Side-chain substitutions in a minibinder against a nucleotidyl transferase domain protein

The target was a polymerase nucleotidyl transferase domain-containing protein from Hyphomicrobiales. Its site comprised a helical surface bearing nonpolar and basic side chains, a neighboring strand and nearby loops.

Target sequence: MNRTEALKRLRAFTGALKERGATSLYLFGSTSRNEANSQSDLDLFLDYNPRSKFSAFDLVAAKRLLQEGLGVDVDLTTRSGLHPLIRKKVEAEATRVF

The starting design, a 64-residue minibinder: MSREEERRRKIERLRELGSLMPDLIEYIEKLANSARYIPLRQYVEDLRNGKEEYEELKRELGEE

The predicted pose of the binder on its target:
């Protein structure tokens, strides 16, 4: 899936992801750089309101929703779940979906 | 909210937790086996809290 197609399809999930507690969604990694192949996971991170009841259950629910809707493996985490050593790189290359 | 709506929401939540717990366990296992930095303590706490909520919902729904 190329970058443009990924962004278009991901935007269709905006309402469902916000209902689950996401305040933002970002695409990064090989798909964001338009370097993805058929074996590439779709790399995503999200923000959520830290004062909400958002938990890891909501995170895996969002992951399941996206994997089922897109038909590809999804690597979803939160911004704080990004490894500190790669966070700056990831944030610099990420494209905001919503 | 009516009593029927409240009961329906409890049933839905119970089913959701039961369905998602295996996914969260697998997610935690993958992160624990990788070199990636993660807040494992927080995710394990979320799993524990979800298990407690699941058991409480079972009791409440069984009490009728």
């Amino acid at each position: 899936m190329n970058r443009t197609e990924a962004l278009k399809r991901l935007r269709a999930f905006t309402g469902a992801l916000k209902e689950r507690g996401a305040t933002s969604l970002y695409l990064f990694g090989s798909t964001s750089r338009n370097e993805a192949n058929s074996q590439s996971d779709l790399d995503l991170f999200l923000d959520y309101n830290p004062r909400s009841k958002f938990s890891a259950f909501d995170l895996v629910a969002a992951k399941r929703l996206l994997q089922e809707g897109l038909g590809v493996d999804v690597d979803l985490t939160t911004r704080s779940g990004l490894h500190p050593l790669i966070r700056k790189k990831v944030e610099a290359e990420a494209t905001r979906v919503f | 909210m009516s009593r029927e709506e409240e009961r329906r929401r409890k049933i839905e939540r119970l089913r959701e937790l039961g369905s998602l717990m295996p996914d969260l366990i697998e997610y935690i296992e993958k992160l624990a086996n990788s070199a990636r930095y993660i807040p494992l303590r927080q995710y394990v706490e979320d799993l524990r809290n979800g298990k407690e909520e699941y058991e409480e919902l079972k009791r409440e729904l069984g009490e009728e």

Target residues Ala56, Phe57, Leu59, Val60 and Ala61 formed a nonpolar patch, with Arg20, Lys63 and Arg64 nearby, and the strand included Asp75 to Thr78. The binder met this surface with two helices and the loop between them. Each step made one or two substitutions in the running best, initially the starting design. All structures and changes in binding described here were computed rather than measured.

Step 1. The L20E and Y43Q variant's predicted engagement with the target faded. In the binder's first helix, Leu20 had rested against target Phe57, Val60 and Ala61. Glutamate kept only Phe57 and took over the salt bridge to target Arg20 from binder Glu16, while binder Ser19 lost its hydrogen bonds to target Arg64. Binder Gln43 still touched target Ala56. New polar contacts elsewhere apparently could not repay the lost packing, though either substitution may have contributed. The starting design was kept.

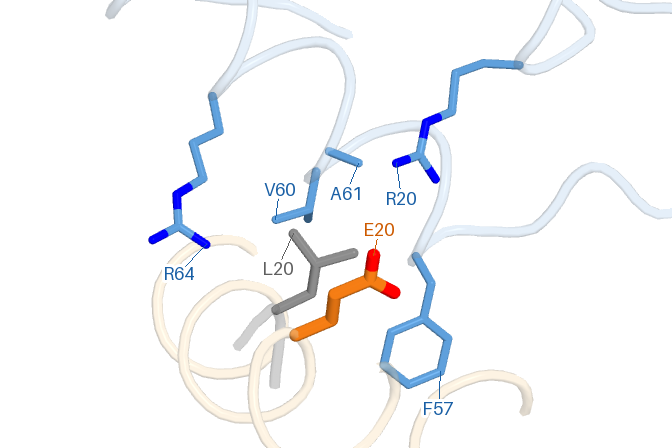
L20E is shown with target Arg20, Phe57, Val60 and Ala61, with the old side chain in gray, the new one in orange and target residues in blue. Only one of the repeated predictions is pictured each time, with dashes for its possible hydrogen bonds; the description keeps to bonds found in a majority of the models.

Step 2. Following L24W and D46S, the modelled complex was far less stable. Binder Leu24 had nestled among target Ala56, Phe57 and Val60, and Asp46, in the second helix, had hydrogen-bonded to the backbone of target Ala56. The variant could not be placed reliably, so crowding by tryptophan and the shorter reach of serine remained only possible causes.

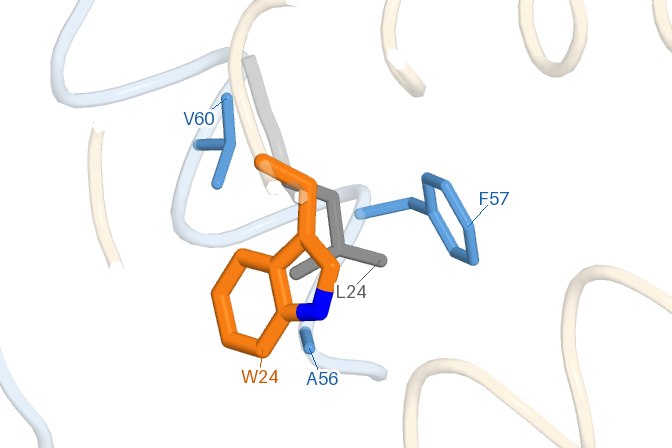
L24W is shown with target Ala56, Phe57 and Val60.

Step 3. With Y27F introduced, the binder's predicted affinity fell. Tyr27, in its first helix, had lain against target Leu59, Val60 and Lys63 and hydrogen-bonded to the backbone of target Leu76. Phenylalanine kept Leu59 and Val60 but lost the other contacts. Since the side chains differ only by a hydroxyl, that group probably helped fasten the ring to the target's strand.

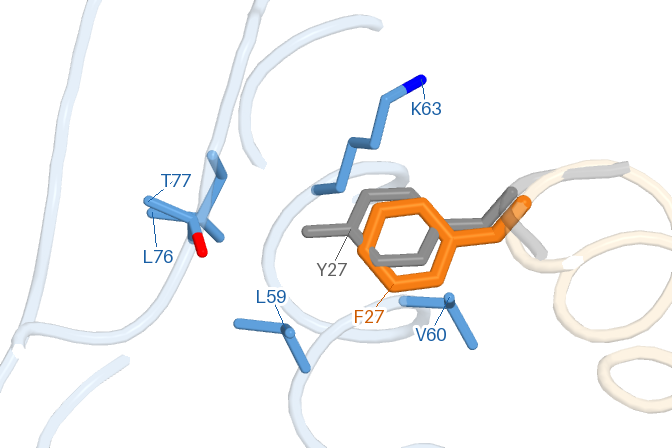
Y27F is shown with target Leu59, Val60, Lys63 and Leu76.

Step 4. Y37M seemed to leave computed affinity intact. Tyr37, in the binder's second helix, had leaned on target His83 and Pro84, whereas methionine only grazed target Gly81. The ring's contacts apparently added little. With no gain, the running best stayed unchanged.

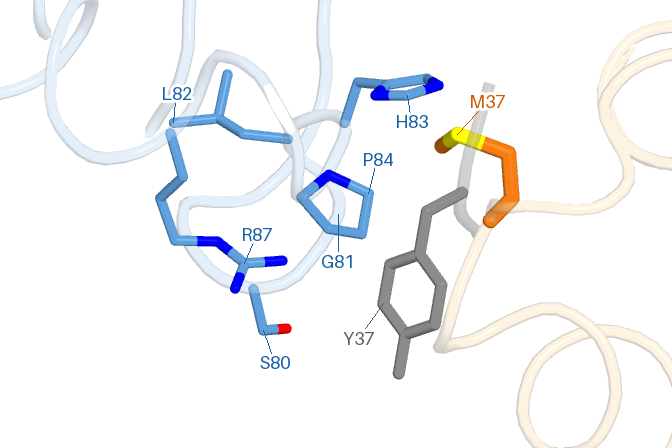
Y37M is shown with target Gly81, His83 and Pro84.

Step 5. L17Y and D46F were tried; binding held about steady, per the model. Binder Tyr17 met target Phe57 as leucine had. Binder Phe46 kept target Ser55 and Ala56, reached Tyr48, Phe54 and Thr78 as well, and hydrogen-bonded to Ala56 backbone to backbone. Other contacts formed too, although binder Tyr43 left target Ala56. More contact did not amount to a better design, and the pair was not adopted.

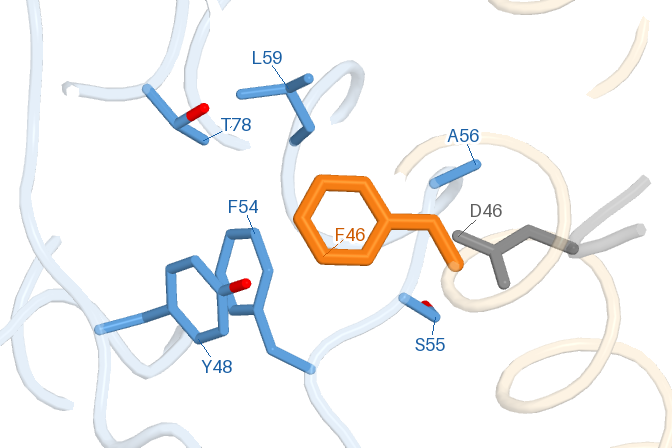
D46F is shown with target Tyr48, Phe54, Ser55, Ala56 and Thr78.

Step 6. The L20K variant's engagement with the target was predicted to fade sharply. No dependable bound arrangement emerged. Lysine put a positive charge where binder Leu20 had covered nonpolar surface, near target Arg64, so the cost of burying a charge and repulsion were both plausible causes.

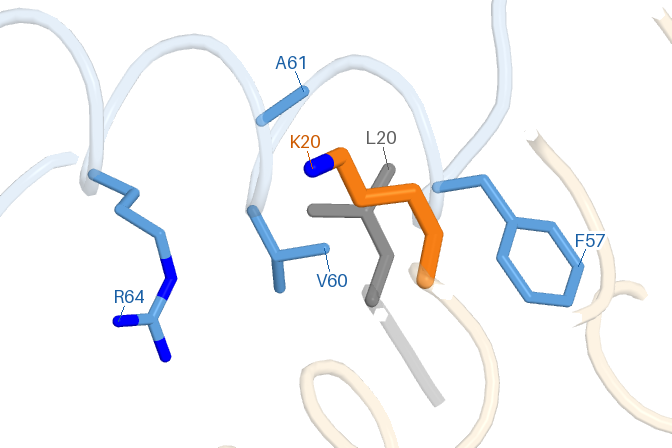
L20K is shown with target Phe57, Val60, Ala61 and Arg64.

Step 7. Following L20R and Y43V, the computed complex was much less stable. The binder's placement was again uncertain. Valine may have fallen short of target Ala56, which binder Tyr43 had touched, but glutamate, lysine and arginine at binder position 20 had now all accompanied losses, suggesting that the patch around target Phe57 preferred an uncharged partner.

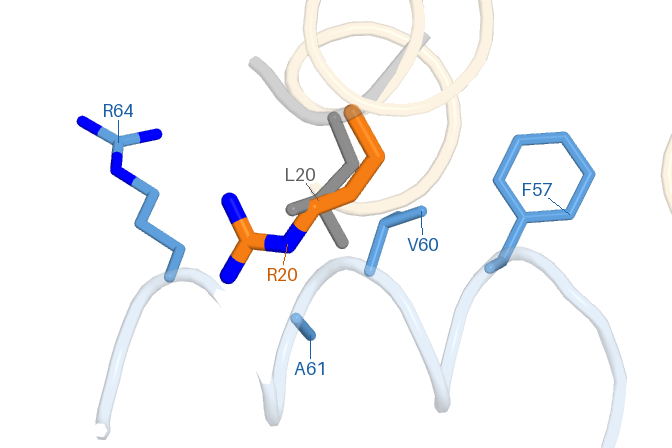
L20R is shown with target Phe57, Val60, Ala61 and Arg64.

Step 8. With L24M and Y27H introduced, expected affinity fell steeply. Binder Met24 kept target Ala56 and Phe57 but lost Val60, as did binder Leu20. Binder His27 touched only Val60 and lacked tyrosine's bond to target Leu76. Thinner coverage of Val60 and the missing bond probably both mattered, though their shares could not be separated.

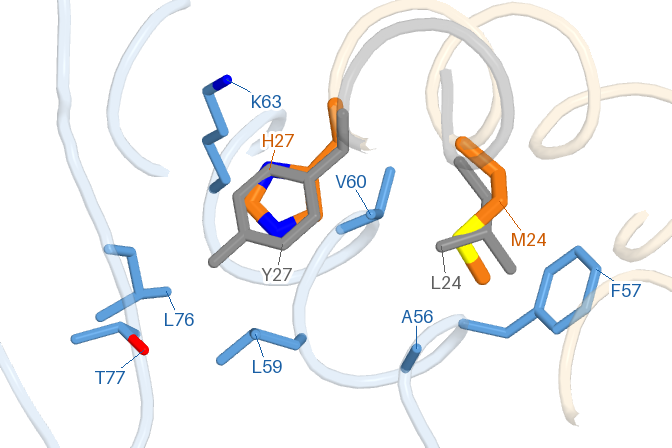
Y27H and L24M are shown with target Ala56, Phe57, Val60 and Leu76.

Step 9. A35I seemed to diminish predicted affinity. Neither side chain at this binder loop position made lasting contact with the target, so the contacts did not explain the loss.

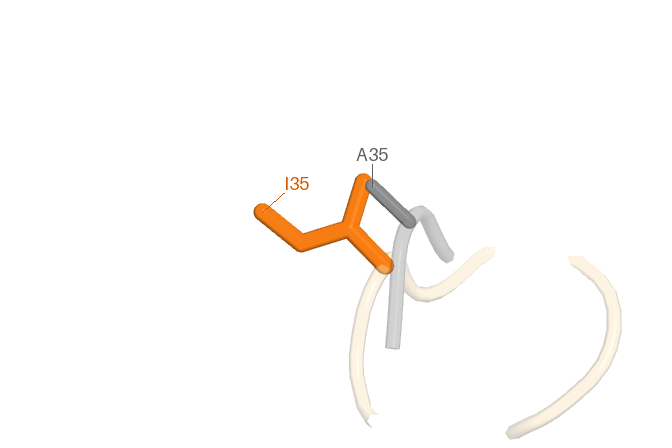
A35I is shown with no target residue close enough to draw.

Step 10. L17M was tried; modelled binding held roughly steady. Methionine, in the binder's first helix, kept leucine's contact with target Phe57. The binder shifted, its Tyr27 trading a hydrogen bond to target Leu76 for one to Thr77, and its Tyr37 leaving target His83 and Pro84. Position 17 appeared to accept various sizable, largely nonpolar side chains. The starting design remained the running best.

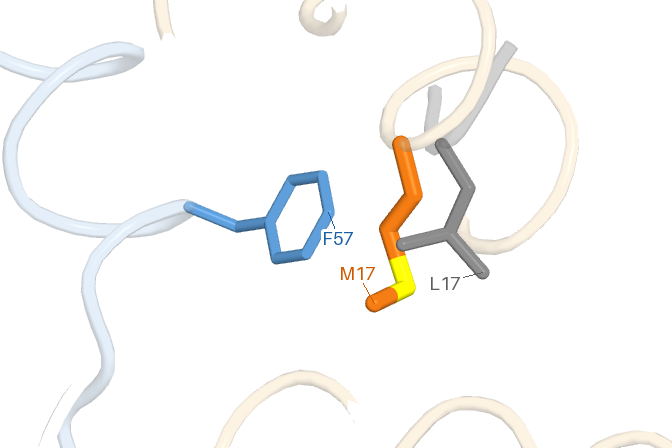
L17M is shown with target Phe57.

Step 11. The K51I variant's predicted engagement with the target intensified greatly. Neither lysine nor isoleucine at this position in the binder's second helix touched the target consistently, leaving the gain unexplained by contacts. Isoleucine might have improved the binder's internal packing, but that was conjecture. K51I was carried forward in the new running best.

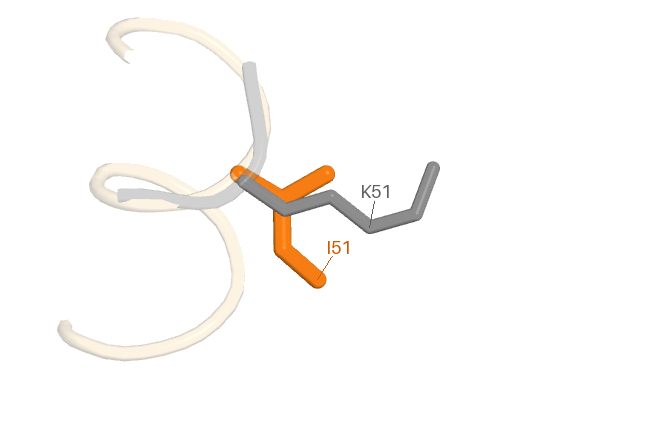
K51I is shown with no target residue close enough to draw.

Step 12. Following D46A and L47E, the modelled complex was far less stable. Alanine gave up binder Asp46's hold on target Ser55 and Ala56. Binder Glu47, replacing a leucine that had only brushed target Phe57, took over the hydrogen bond to the Ala56 backbone. The binder also shifted, its Leu24 losing target Val60 and its Ser19 a bond to target Arg64. Making the Ala56 bond from the next position may have pulled the interface out of register.

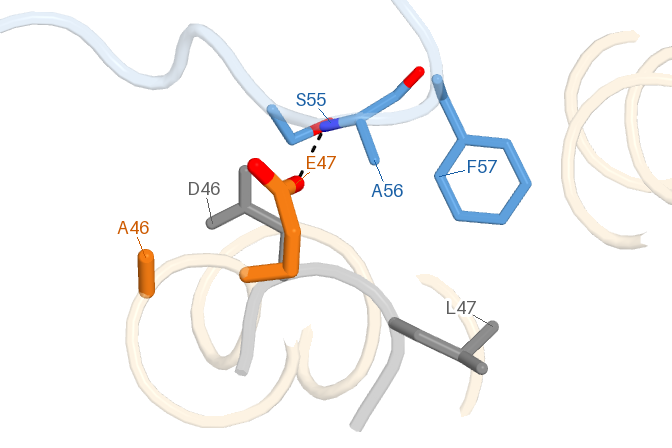
D46A and L47E are shown with target Ser55, Ala56 and Phe57, the old binder overlaid on the new pose.

Step 13. With D23E and Y27H introduced, computed affinity fell. Binder Glu23 preserved aspartate's salt bridge to target Arg64 but lay along that arginine instead of target Val60. Binder His27 only skimmed target Val60 and Leu76, without tyrosine's hydrogen bond. As in step 8, histidine seemed too short, although it was not tested alone.

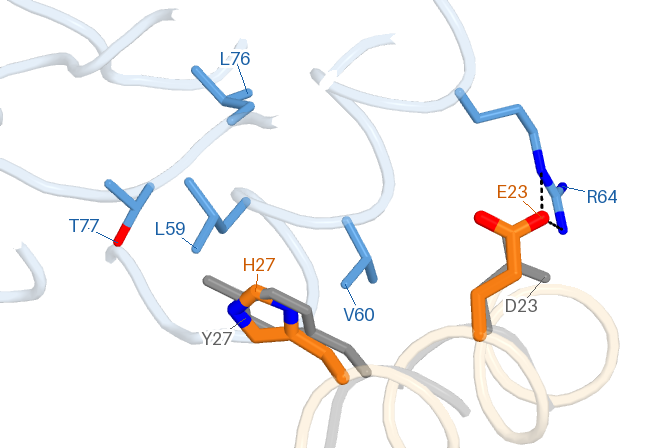
Y27H and D23E are shown with target Leu59, Val60, Arg64 and Leu76.

Step 14. E16D and L24F seemed to diminish affinity in the model. Binder Asp16 retained the salt bridge to target Arg20, and binder Phe24 still met target Ala56, Phe57 and Val60, but binder Asp23 lost Val60. The larger ring may have displaced its neighbor, though such similar contacts left the cause unclear.

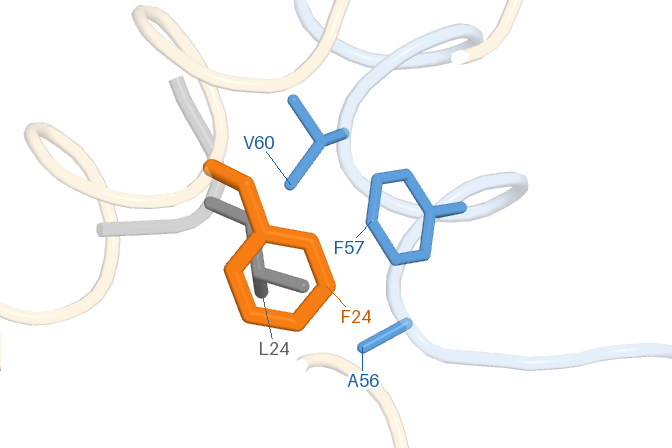
L24F is shown with target Ala56, Phe57 and Val60.

Step 15. R36M and D46E were tried; predicted binding stayed about level. In the binder's loop, Met36 exchanged arginine's salt bridge to target Asp75 for contact with target Gly81 and His83, while binder Lys30 paired with Asp75 instead. Binder Glu46 reproduced aspartate's contacts, including the bond to the target's Ala56 backbone. Both roles apparently remained filled, and the running best was retained.

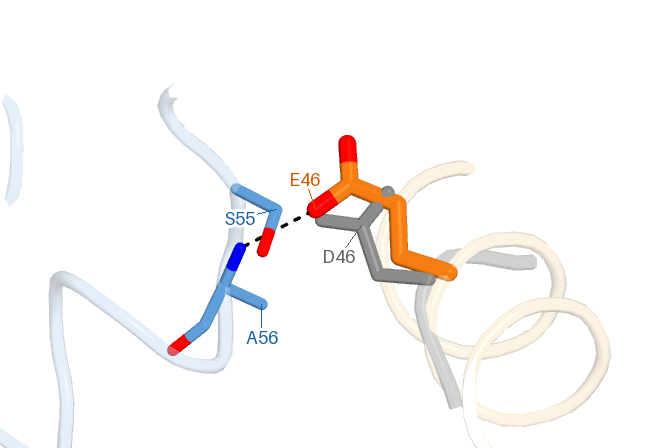
D46E is shown with target Ser55 and Ala56.

Step 16. The E6R and E64Q variant's computed engagement with the target intensified. Neither position, one early in the binder's first helix and one at its C-terminus, had lasting target contact before or after. Binder Tyr43 gained target Leu59, while binder Tyr37 left target His83 and Pro84. The reduced negative charge may have helped indirectly, but the contacts gave no clear reason. Both substitutions joined K51I in the running best.

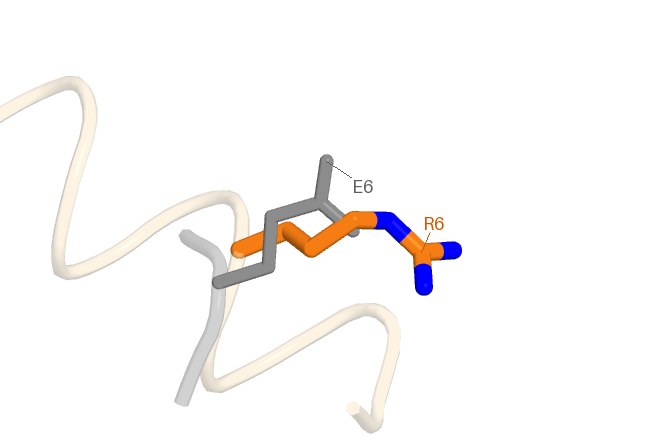
E6R is shown with no target residue close enough to draw.

Step 17. Following Y54I, the predicted complex was less stable. Position 54, in the binder's second helix, made no sustained target contact with either side chain, yet binder Tyr43 lost target Leu59. The replaced tyrosine may have helped position that helix.

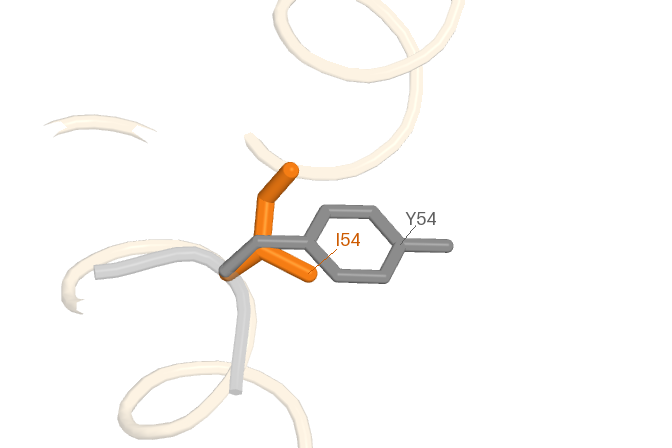
Y54I is shown with no target residue close enough to draw.

Step 18. With I38T and Y43L introduced, modelled affinity fell sharply. In the binder's second helix, Tyr43 had spanned target Ala56 and Leu59, whereas leucine scarcely reached Ala56. Binder position 38 had no persistent target contact either way. Lost ring packing was a plausible cause, though threonine could also have unsettled the binder's fold.

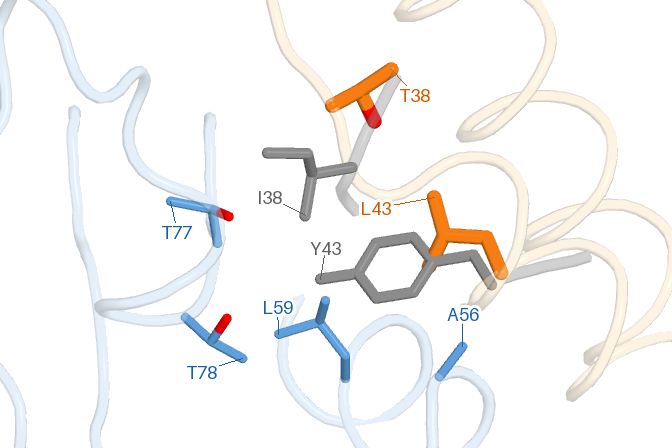
Y43L and I38T are shown with target Ala56, Leu59, Thr77 and Thr78.

Step 19. G18E and M21R seemed to diminish predicted affinity greatly. In the binder's first helix, Met21 had pressed against target Phe57; arginine lost that contact, and position 18 gained none. The binder shifted, and its Asp46 lost the bond to target Ala56. Charges beside the nonpolar patch probably disturbed the fit, though neither substitution was isolated.

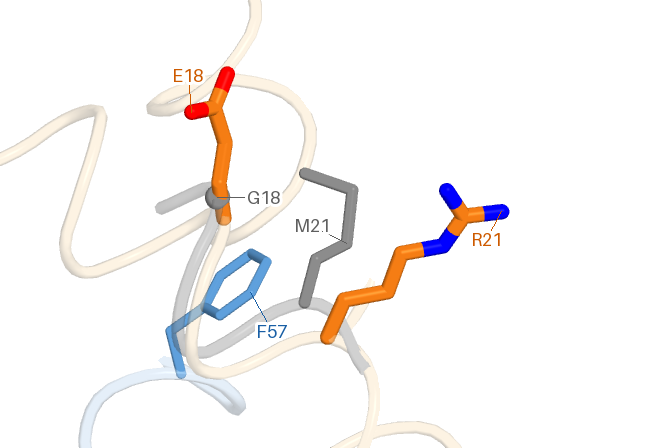
M21R and G18E are shown with target Phe57.

The best design overall came from step 16 and carried E6R, K51I and E64Q. It was predicted to bind far better than the starting design, with a confidently modelled interface.

Final sequence: MSREERRRRKIERLRELGSLMPDLIEYIEKLANSARYIPLRQYVEDLRNGIEEYEELKRELGEQ

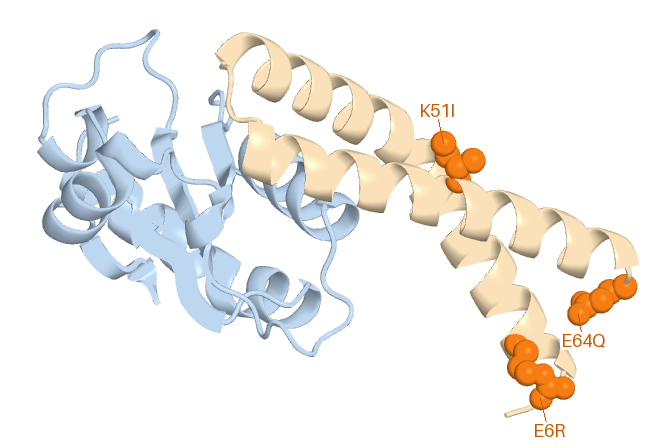
The final complex is shown with the target in pale blue, the binder in pale orange and the side chains that differ from the start as orange spheres.

The predictions favored a binder that covered the target's Ala56, Phe57, Val60 and Ala61 with nonpolar side chains: Leu17, Leu20, Met21 and Leu24. They favored tyrosine at binder position 27, able both to pack and to hydrogen-bond to the target's strand, and at position 43, against target Ala56 and Leu59. Binder position 46 appeared to need a hydrogen bond to the Ala56 backbone, which the aspartate, glutamate and phenylalanine variants all made. Around this core, binder Glu16 paired with target Arg20, and binder Ser19 and Asp23 with target Arg64.

The predictions disfavored charge at binder position 20, loss of the Tyr27 hydroxyl and isoleucine at 35 or 54. Paired substitutions also argued, less directly, against charge at 21, replacing Leu24 and shrinking 43 or 46, while 17, 36 and 37 tolerated the changes tried. The predicted gains came from keeping the interface side chains and changing positions that had no steady contact with the target.